Scientist: The target is a CBS domain-containing protein from Oxalobacteraceae: MPPKKPFKPFANEADVLEIGNLMLENRLDRITISGDVDLTADKAGLALARRLHAQLGAVVEALEARELPERLPPPDAETVDNPFV

The starting antibody Fv, numbered sequentially along each chain, is: VH: EVQLQESGPSLVKPSQTLSLTCSVTGDSVSSGLWSWIRKFPGNKLEYMGYIAAYGNIAYHPSLKSRISITRDTSKNQYYLQLNSVTTEDTATYYCARGTFGYWGQGTSVTVSS VL: DIVLTQSPATLSVTPGDSVSLSCRASQSVYYYLHWYQQKSHESPRLLIKYASELDSGIPSRFSGSGSGTDFTLSINSVETEDFGMYFCQQSADNPYTFGGGTKLEIK

Predicted starting complex, target first:
């Protein structure tokens, strides 16, 4: 089984990862997960669920490996365009 | 089924700005990832860049100083703007959905004086 | 940039022949390698995604294999509608890149 693409959580403000119709957008201080997906009760759904589980595990590991504030401060008034604004 | 249709000028003069529109049906440009790809004479393909649902943008490094990809969710369209074109920008331009996948019909653009 | 090298550049065959097209990456793209067909005056059509997954509606005579750096698109018993250009594309690392293409033509 070939190794999966390394997605480096919180390493840049540009990279994306698509898992079915879900998309993870990488940022330095957060990852946005958007879209929807059916995890069907069949072999294809299991494979998709395993991809998602592995990726969330990588995110947890990245968070556990760093010092974390209790919560982030409010976003800066200076913003990047958000398609939902 | 997602459908993408490019529109814009077929002839642009050097040093001008190329502006193209992708009209999308069957999905919302506010979700997912929307890209531009071009095919040069001689069958060379270049992935120009994308815009993602929550603002991640990536541009090909060779284009970063003169490319802009934007969208208008009320019209369900997204746009390519390429500044300061030269004859080397002559190509067929495609809009596409995803980091790979489904492409529009393409629109031929010639940059010529 | 990850360079994708497709070979051969041109492949001349008779309908009914079986063929294999190669795509080689300059560094690992894992399984993030996709194959397209482009016929004259048409846009590219996705055939194979993630190295080996047949896209919906694509005939089963098409198949993909490989991982890492070496990938193959196979067409079992070429039909007349299969002639055209074939491109590989990687989505493993920005900027995403395409191979130079293989032209499949009638002998």
């Amino acid at each position: 089984m070939p190794p999966k693409k390394p997605f480096k959580p919180f390493a840049n403000e540009a990279d994306v990862l698509e898992i079915g119709n879900l998309m993870l957008e990488n940022r330095l201080d957060r990852i946005t997960i958007s879209g929807d997906v059916d995890l069907t009760a069949d072999k294809a759904g299991l494979a998709l669920a395993r991809r998602l589980h592995a990726q969330l595990g990588a995110v947890v590991e990245a968070l556990e490996a760093r010092e974390l504030p209790e919560r982030l401060p409010p976003p800066d008034a200076e913003t990047v365009d958000n398609p939902f604004v | 089924e997602v459908q993408l249709q490019e529109s814009g000028p077929s002839l642009v003069k050097p040093s001008q700005t190329l502006s193209l529109t992708c009209s999308v049906t069957g999905d919302s440009v506010s979700s997912g990832l929307w890209s531009w790809i071009r095919k040069f004479p001689g069958n060379k393909l270049e992935y120009m860049g994308y815009i993602a649902a929550y603002g991640n943008i990536a541009y090909h490094p060779s284009l970063k100083s003169r490319i802009s990809i934007t969208r208008d969710t009320s019209k369900n369209q997204y746009y390519l703007q390429l500044n300061s074109v030269t004859t080397e920008d002559t190509a067929t331009y495609y809009c596409a959905r995803g980091t790979f996948g489904y492409w529009g019909q393409g629109t031929s653009v010639t940059v010529s004086s | 940039d990850i360079v994708l090298t497709q070979s051969p550049a041109t492949l001349s065959v008779t309908p009914g022949d079986s063929v294999s097209l190669s795509c080689r990456a300059s560094q690992s793209v894992y399984y993030y390698l996709h194959w397209y067909q482009q016929k004259s005056h048409e846009s590219p059509r996705l055939l194979i995604k993630y190295a080996s997954e047949l896209d919906s509606g694509i005939p089963s005579r098409f198949s993909g294999s490989g991982s890492g750096t070496d990938f193959t698109l196979s067409i079992n018993s070429v039909e007349t509608e299969d002639f055209g250009m074939y491109f590989c594309q990687q989505s493993a690392d920005n900027p995403y890149t395409f191979g130079g293409g293989t032209k499949l033509e009638i002998k």

Colleague: Every structure and outcome here is a computed prediction, assessed at the binding interface rather than measured.

Scientist: The first trial pairs heavy-chain A53S with light-chain D93S. A53, in CDR-H2, grazes target M23, E25 and S34, while D93, in CDR-L3, has no steady contact. Would this count as affinity maturation?

Colleague: No, predicted affinity erodes sharply. The variant has no reliable pose, and the sparse original contacts don't explain why. The starting design remains the parent sequence.

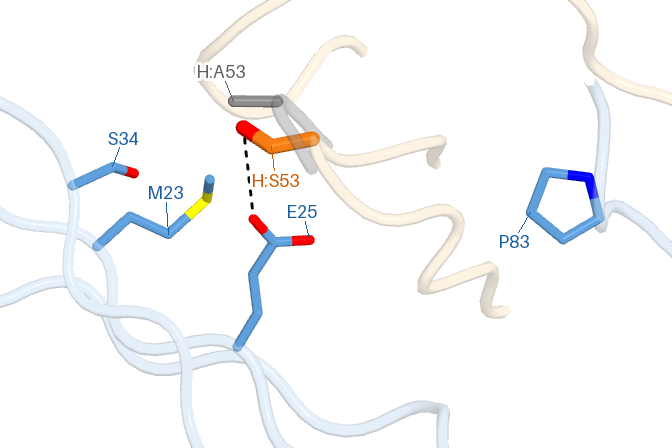
Heavy-chain A53S near target M23, E25 and S34, with the old side chain gray, the new one orange and target residues blue. Each close-up shows one of several predicted models, with close polar atoms joined by dashes; the description keeps to bonds found in a majority of the models.

Scientist: Next come heavy-chain Y54F and light-chain Y31F. Y54 hydrogen-bonds through its backbone to target E25 and R27 and rests against T32 and S34. Y31, in CDR-L1, brushes target P3 and K4. Does the binder become less sticky?

Colleague: Yes, it is predicted to be less sticky, and its placement is uncertain. Each ring loses only a hydroxyl, and I can't tell which loss matters. Neither substitution is kept.

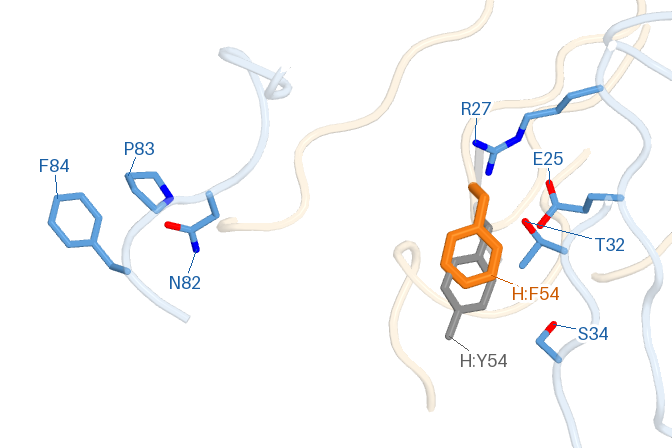
Heavy-chain Y54F beside target E25, R27, T32 and S34.

Scientist: What are light-chain Y31D and D93S, at that lightly touching tyrosine and that contact-free aspartate, likely to do to binding?

Colleague: Likely enhance it, by prediction. D31 lies against target P3 and forms a salt bridge with R51, while S93 still makes no steady contact. Offering that helix arginine a second carboxylate, alongside light-chain E53, plausibly helps, though the substitutions aren't tested separately. Both enter the parent sequence.

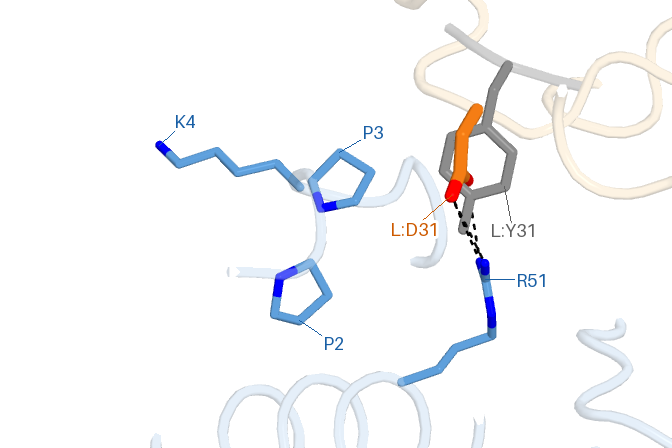
Light-chain Y31D with target P3, K4 and R51.

Scientist: Heavy-chain Y54 lies against target E25, T32 and S34, and light-chain Y30 against target K4, K5 and P6. Good or bad for binding: heavy-chain Y54R with light-chain Y30S?

Colleague: Bad, in the prediction, so both are dropped. R54 keeps the backbone bonds but leaves target S34, and S30 has no steady partner. Despite gains elsewhere, heavy-chain G55 and N56 lose backbone bonds to target E25, so a disturbed CDR-H2 may be the cost.

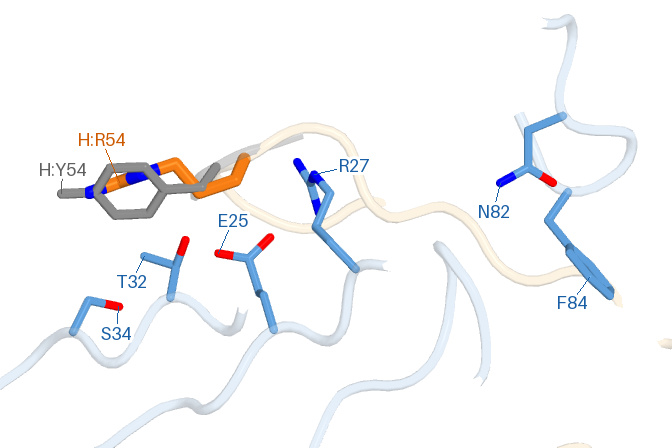
Heavy-chain Y54R near target E25, R27, T32 and S34.

Scientist: Heavy-chain N56 hydrogen-bonds to the backbone of target A14, D15 and N26, and also to E25 and R27. Light-chain E53, in CDR-L2, pairs with target R51. Does a variant with heavy-chain N56Y and light-chain E53K bind more tightly than the parent sequence?

Colleague: No, predicted binding is far weaker, with no dependable pose, and the pair is discarded. Tyrosine probably can't reproduce the small amide's bonds, and lysine would put a positive charge beside an arginine. Either could be responsible.

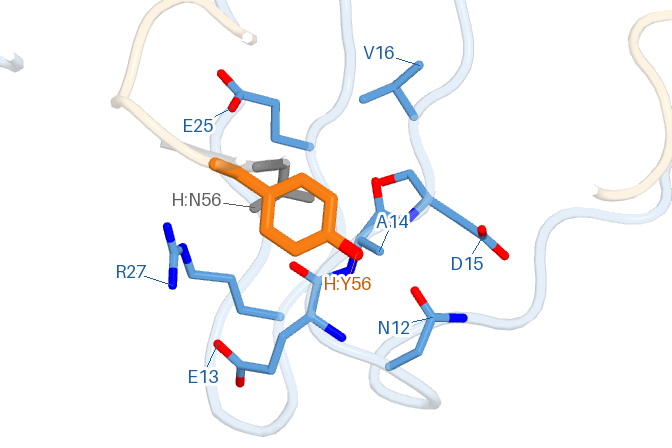
Heavy-chain N56Y laid onto the earlier design's pose, among target A14, D15, E25 and R27.

Scientist: Heavy-chain A53 only skims target M23 and E25, while light-chain Y30 covers target K4 to P6. Would heavy-chain A53R with light-chain Y30V be an affinity-maturing change?

Colleague: Yes, modelled affinity matures, and both join the parent sequence. R53 reaches target M23 and hydrogen-bonds to S34, including its backbone. Heavy-chain Y50 and light-chain Y96 also gain bonds to the backbone of target V16. These additions may outweigh V30 giving up the tyrosine's contacts, which seem dispensable here.

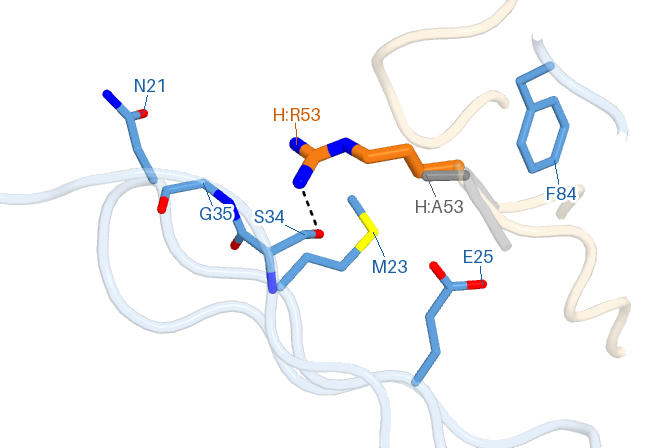
Heavy-chain A53R with target M23, E25 and S34.

Scientist: Now heavy-chain S30A and Y50I. S30, in CDR-H1, has no steady partner. Y50 sits against target V16 and bonds to the backbone of A14 and V16. Is the variant less sticky?

Colleague: Yes, less sticky as modelled, so neither stays. A30 picks up target V85, but I50 has no steady contact, and light-chain N94 loses its bond to target D15. Isoleucine lacks tyrosine's reach and hydroxyl, which probably matters against exposed backbone.

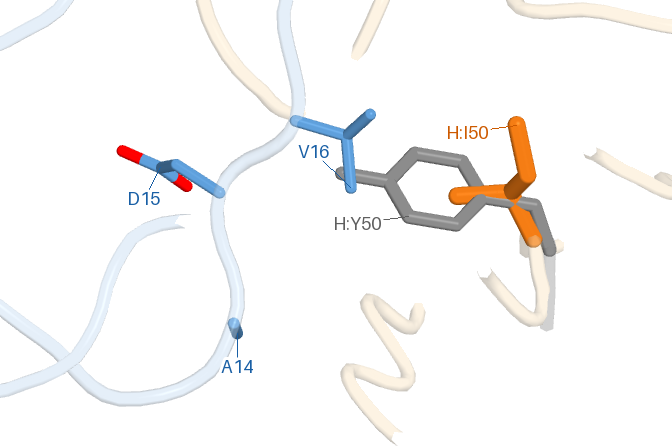
Heavy-chain Y50I beside target A14, D15 and V16.

Scientist: Heavy-chain R53 holds target M23 and S34, heavy-chain F100 in CDR-H3 grazes target E18, and light-chain Y32 touches target L17. What are heavy-chain R53S and F100S plus light-chain Y32F likely to do?

Colleague: Likely enhance binding, the prediction says, and all three are carried forward. F32 nestles against target P6, L17 and I19, a hydrophobic patch that may prefer a ring without a hydroxyl. S53 makes only glancing contact and S100 no steady contact, while heavy-chain A52 regains target M23. The credit can't be divided, but the arginine's bonds to S34 appear optional.

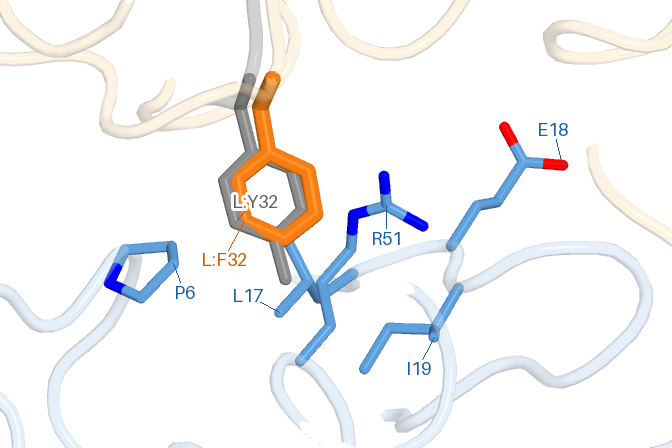
Light-chain Y32F with target P6, L17 and I19.

Scientist: Heavy-chain N56 still has its hydrogen-bond network. Light-chain Y50 bonds to the backbone of target E18 and G20 and leans on R51. Good or bad for binding: heavy-chain N56V with light-chain Y50P?

Colleague: Very bad, by prediction, and the parent sequence stands. V56 touches much the same surface but forms no hydrogen bonds. P50 scarcely reaches target R51, and light-chain E53 loses its salt bridge. Nonpolar contact seems a poor replacement for these polar interactions.

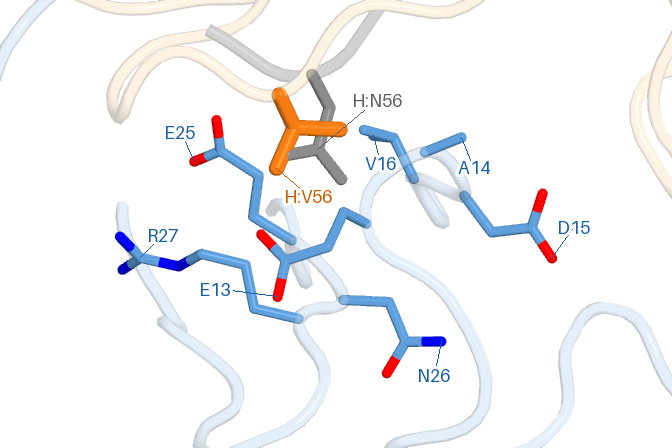
Heavy-chain N56V among target A14, D15, E25, N26 and R27.

Scientist: Heavy-chain Y54 bonds to target E25 and R27 and rests on T32, and heavy-chain G55 just brushes E25. With Y54D and G55S, is binding tighter?

Colleague: No, it is expected to be much weaker, and no trustworthy pose emerges. Aspartate might repel target E25, or losing glycine might strain the loop. Neither is retained.

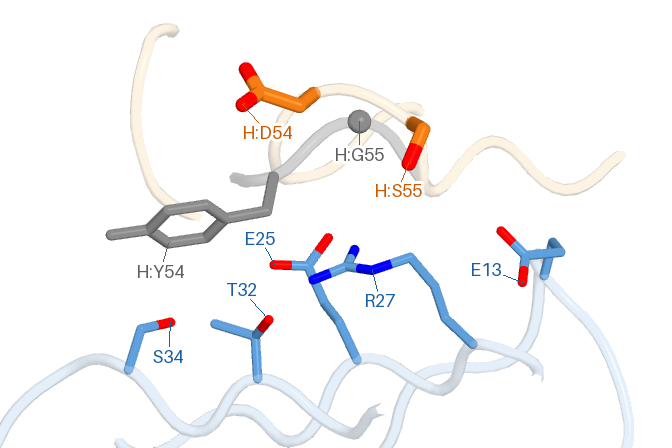
Heavy-chain Y54D and G55S laid onto the earlier design's pose, near target E25, R27 and T32.

Scientist: Heavy-chain I57 lightly touches target E13 and A14, and light-chain A92 does the same with target P6 and F7. Would heavy-chain I57Y with light-chain A92R mature affinity?

Colleague: No, computed affinity erodes severely, so both are set aside. Y57 only grazes target A14. R92 settles against target P6 while light-chain F32 loses it, which suggests competition for that proline, though so small a shift hardly explains so large a drop.

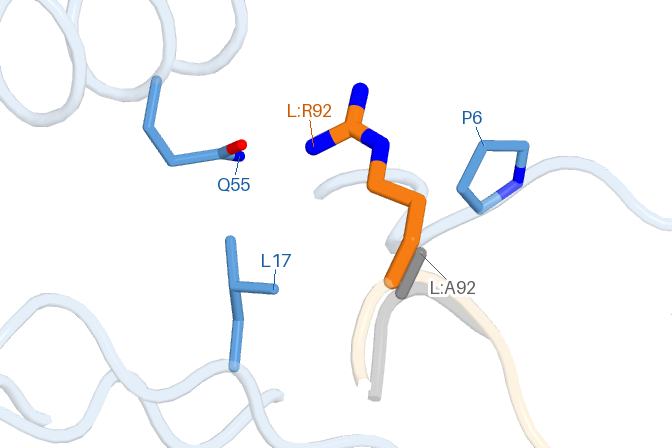
Light-chain A92R near target P6 and L17.

Scientist: Heavy-chain L33 contacts target V16, E18 and M23, and light-chain F32 contacts target P6, L17 and I19. Do heavy-chain L33K and light-chain F32W make the binder less sticky?

Colleague: Yes, far less sticky in the prediction, with no convincing pose. Lysine would bring charge against valine and methionine, and tryptophan may be too bulky for its patch. The parent sequence is unchanged.

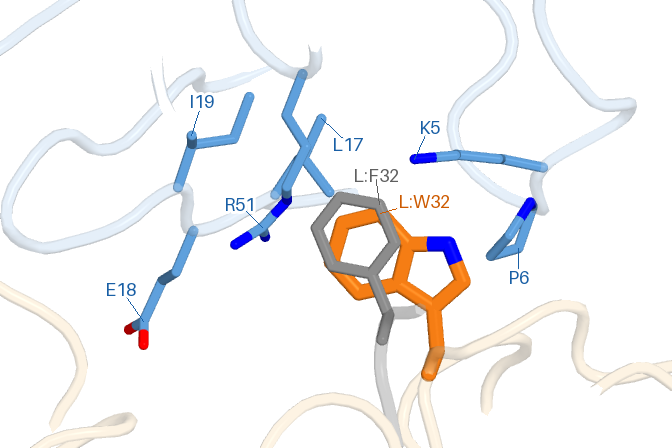
Light-chain F32W beside target P6, L17 and I19.

Scientist: What is heavy-chain N56Q with light-chain F32L and Y96F likely to do? N56 has its polar network, F32 its hydrophobic patch, and Y96 a bond to the backbone of target V16.

Colleague: Likely diminish binding greatly, and the predicted pose is unreliable, so none is adopted. The substitutions look conservative, but glutamine lengthens the amide's reach, leucine removes a flat ring, and phenylalanine removes a hydrogen-bonding hydroxyl. Any could contribute.

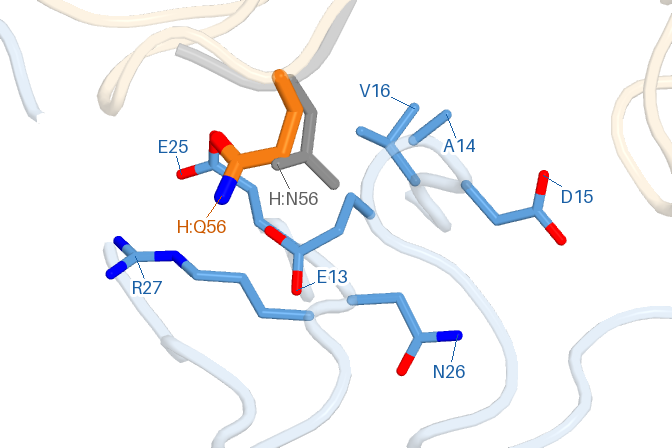
Heavy-chain N56Q among target A14, D15, E25, N26 and R27.

Scientist: Heavy-chain S53 skims target M23, E25 and S34, next to heavy-chain Y54 on target E25, R27 and T32. Good or bad: S53I with Y54F?

Colleague: Bad for predicted binding, and both are left out. F54 preserves the tyrosine's contacts. I53 gains target M23 and a backbone bond to E25, while heavy-chain A52 loses M23. That exchange doesn't clearly account for the decline.

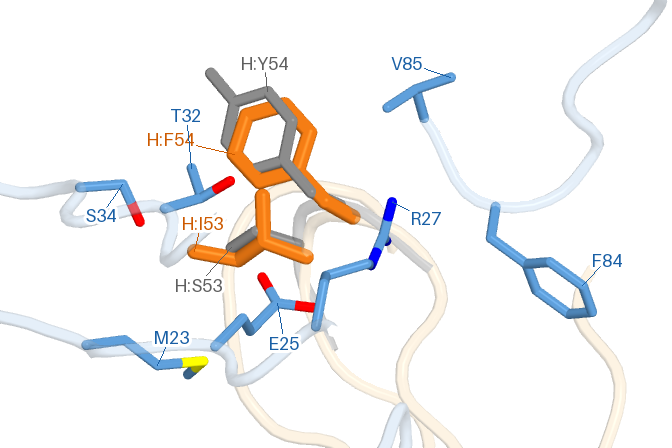
Heavy-chain Y54F and S53I with target M23, E25, R27 and T32.

Scientist: Heavy-chain G55 has only slight contact with target E25, and light-chain S28 has no steady partner. Does heavy-chain G55K with light-chain S28W bind more tightly?

Colleague: No, modelled binding is weaker, so the parent sequence holds. W28 reaches target P3, but K55 forms no salt bridge with E25. Heavy-chain S53 gains a backbone bond, while Y54 and N56 lose theirs to target R27 and E25 respectively. Glycine's flexibility may help arrange this loop.

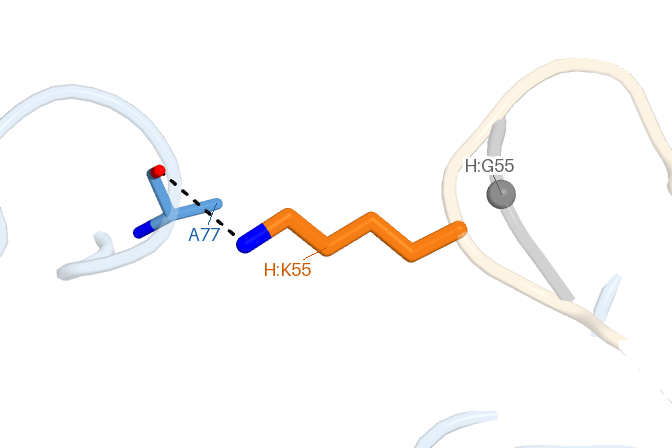
Heavy-chain G55K with target A77.

Scientist: Heavy-chain G32 grazes target M23, and heavy-chain N56 bonds to target D15, E25, N26 and R27. Would G32W with N56H be affinity-maturing?

Colleague: No, predicted affinity falls steeply, and neither is kept. W32 bonds to target E18 and spreads over N21, L22 and M23, but H56 keeps hydrogen bonding only to E25. The added surface probably can't repay the broken network, although the tryptophan could itself be disruptive.

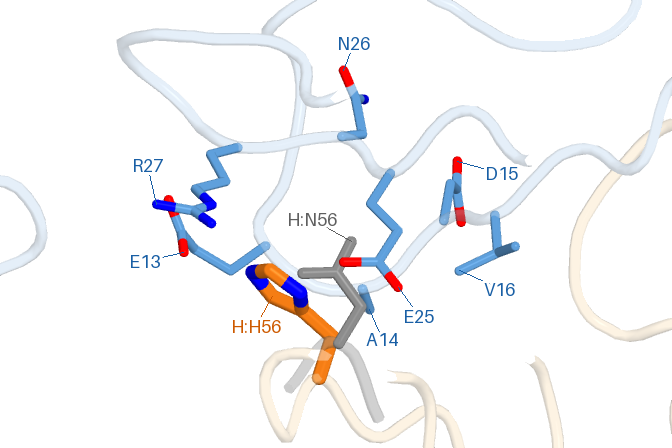
Heavy-chain N56H among target A14, D15, E25, N26 and R27.

Scientist: Heavy-chain T99, in CDR-H3, bonds through its backbone to target E18, and light-chain S93 brushes target P6. With heavy-chain T99H and light-chain S93N, is the binder less sticky?

Colleague: Yes, it is computed to be less sticky, and both are dropped. H99 keeps the backbone bond and adds packing and another bond with target E18, while N93 bonds to the backbone of P6. These added contacts don't explain the loss.

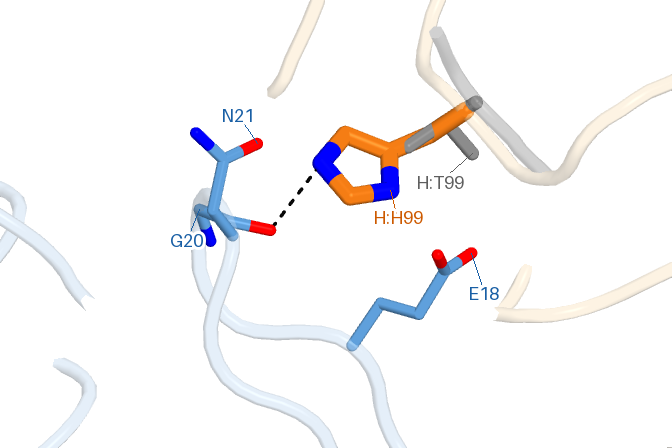
Heavy-chain T99H near target E18, G20 and N21.

Scientist: Which design is best overall?

Colleague: The current parent sequence, with heavy-chain A53S and F100S and light-chain Y30V, Y31D, Y32F and D93S. Its predicted binding is far better than the starting design's, and its interface is confidently modelled: VH: EVQLQESGPSLVKPSQTLSLTCSVTGDSVSSGLWSWIRKFPGNKLEYMGYIASYGNIAYHPSLKSRISITRDTSKNQYYLQLNSVTTEDTATYYCARGTSGYWGQGTSVTVSS VL: DIVLTQSPATLSVTPGDSVSLSCRASQSVVDFLHWYQQKSHESPRLLIKYASELDSGIPSRFSGSGSGTDFTLSINSVETEDFGMYFCQQSASNPYTFGGGTKLEIK

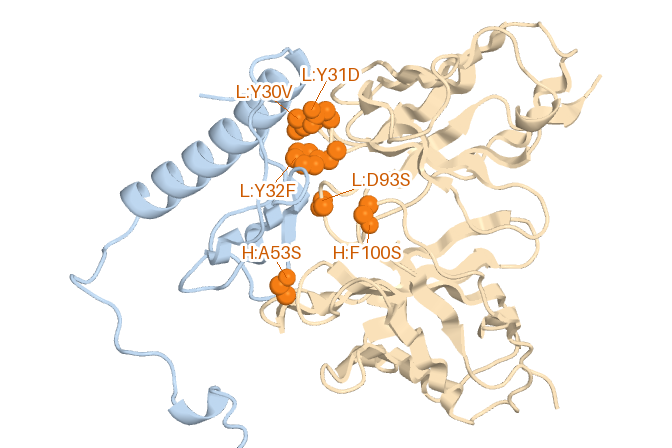
The final complex, with the target pale blue, the binder pale orange and side chains that differ from the start as orange spheres.

Scientist: What does this target want from a binder?

Colleague: The predictions favor well-placed hydrogen bonds, many to its backbone. In CDR-H2, that means heavy-chain N56 reaching target D15, E25, N26 and R27, Y50 reaching A14 and V16, and Y54 offering its backbone to E25 and R27, with glycine kept at 55. Light-chain Y50 and Y96 bond to the backbone of target E18, G20 and V16, while light-chain N94 meets target D15 and heavy-chain T99 meets target E18.

They also favor acidic light-chain D31 and E53 around target R51, and fitted nonpolar side chains: light-chain F32 on target P6, L17 and I19, and heavy-chain L33 and A52 around target M23.

Avoid replacing heavy-chain N56, since every variant that does so fares far worse. Be wary of removing the bonding tyrosines, placing positive charge near target R51, or adding bulk merely to gain contacts. Because substitutions always come in groups, each single-position preference remains an inference.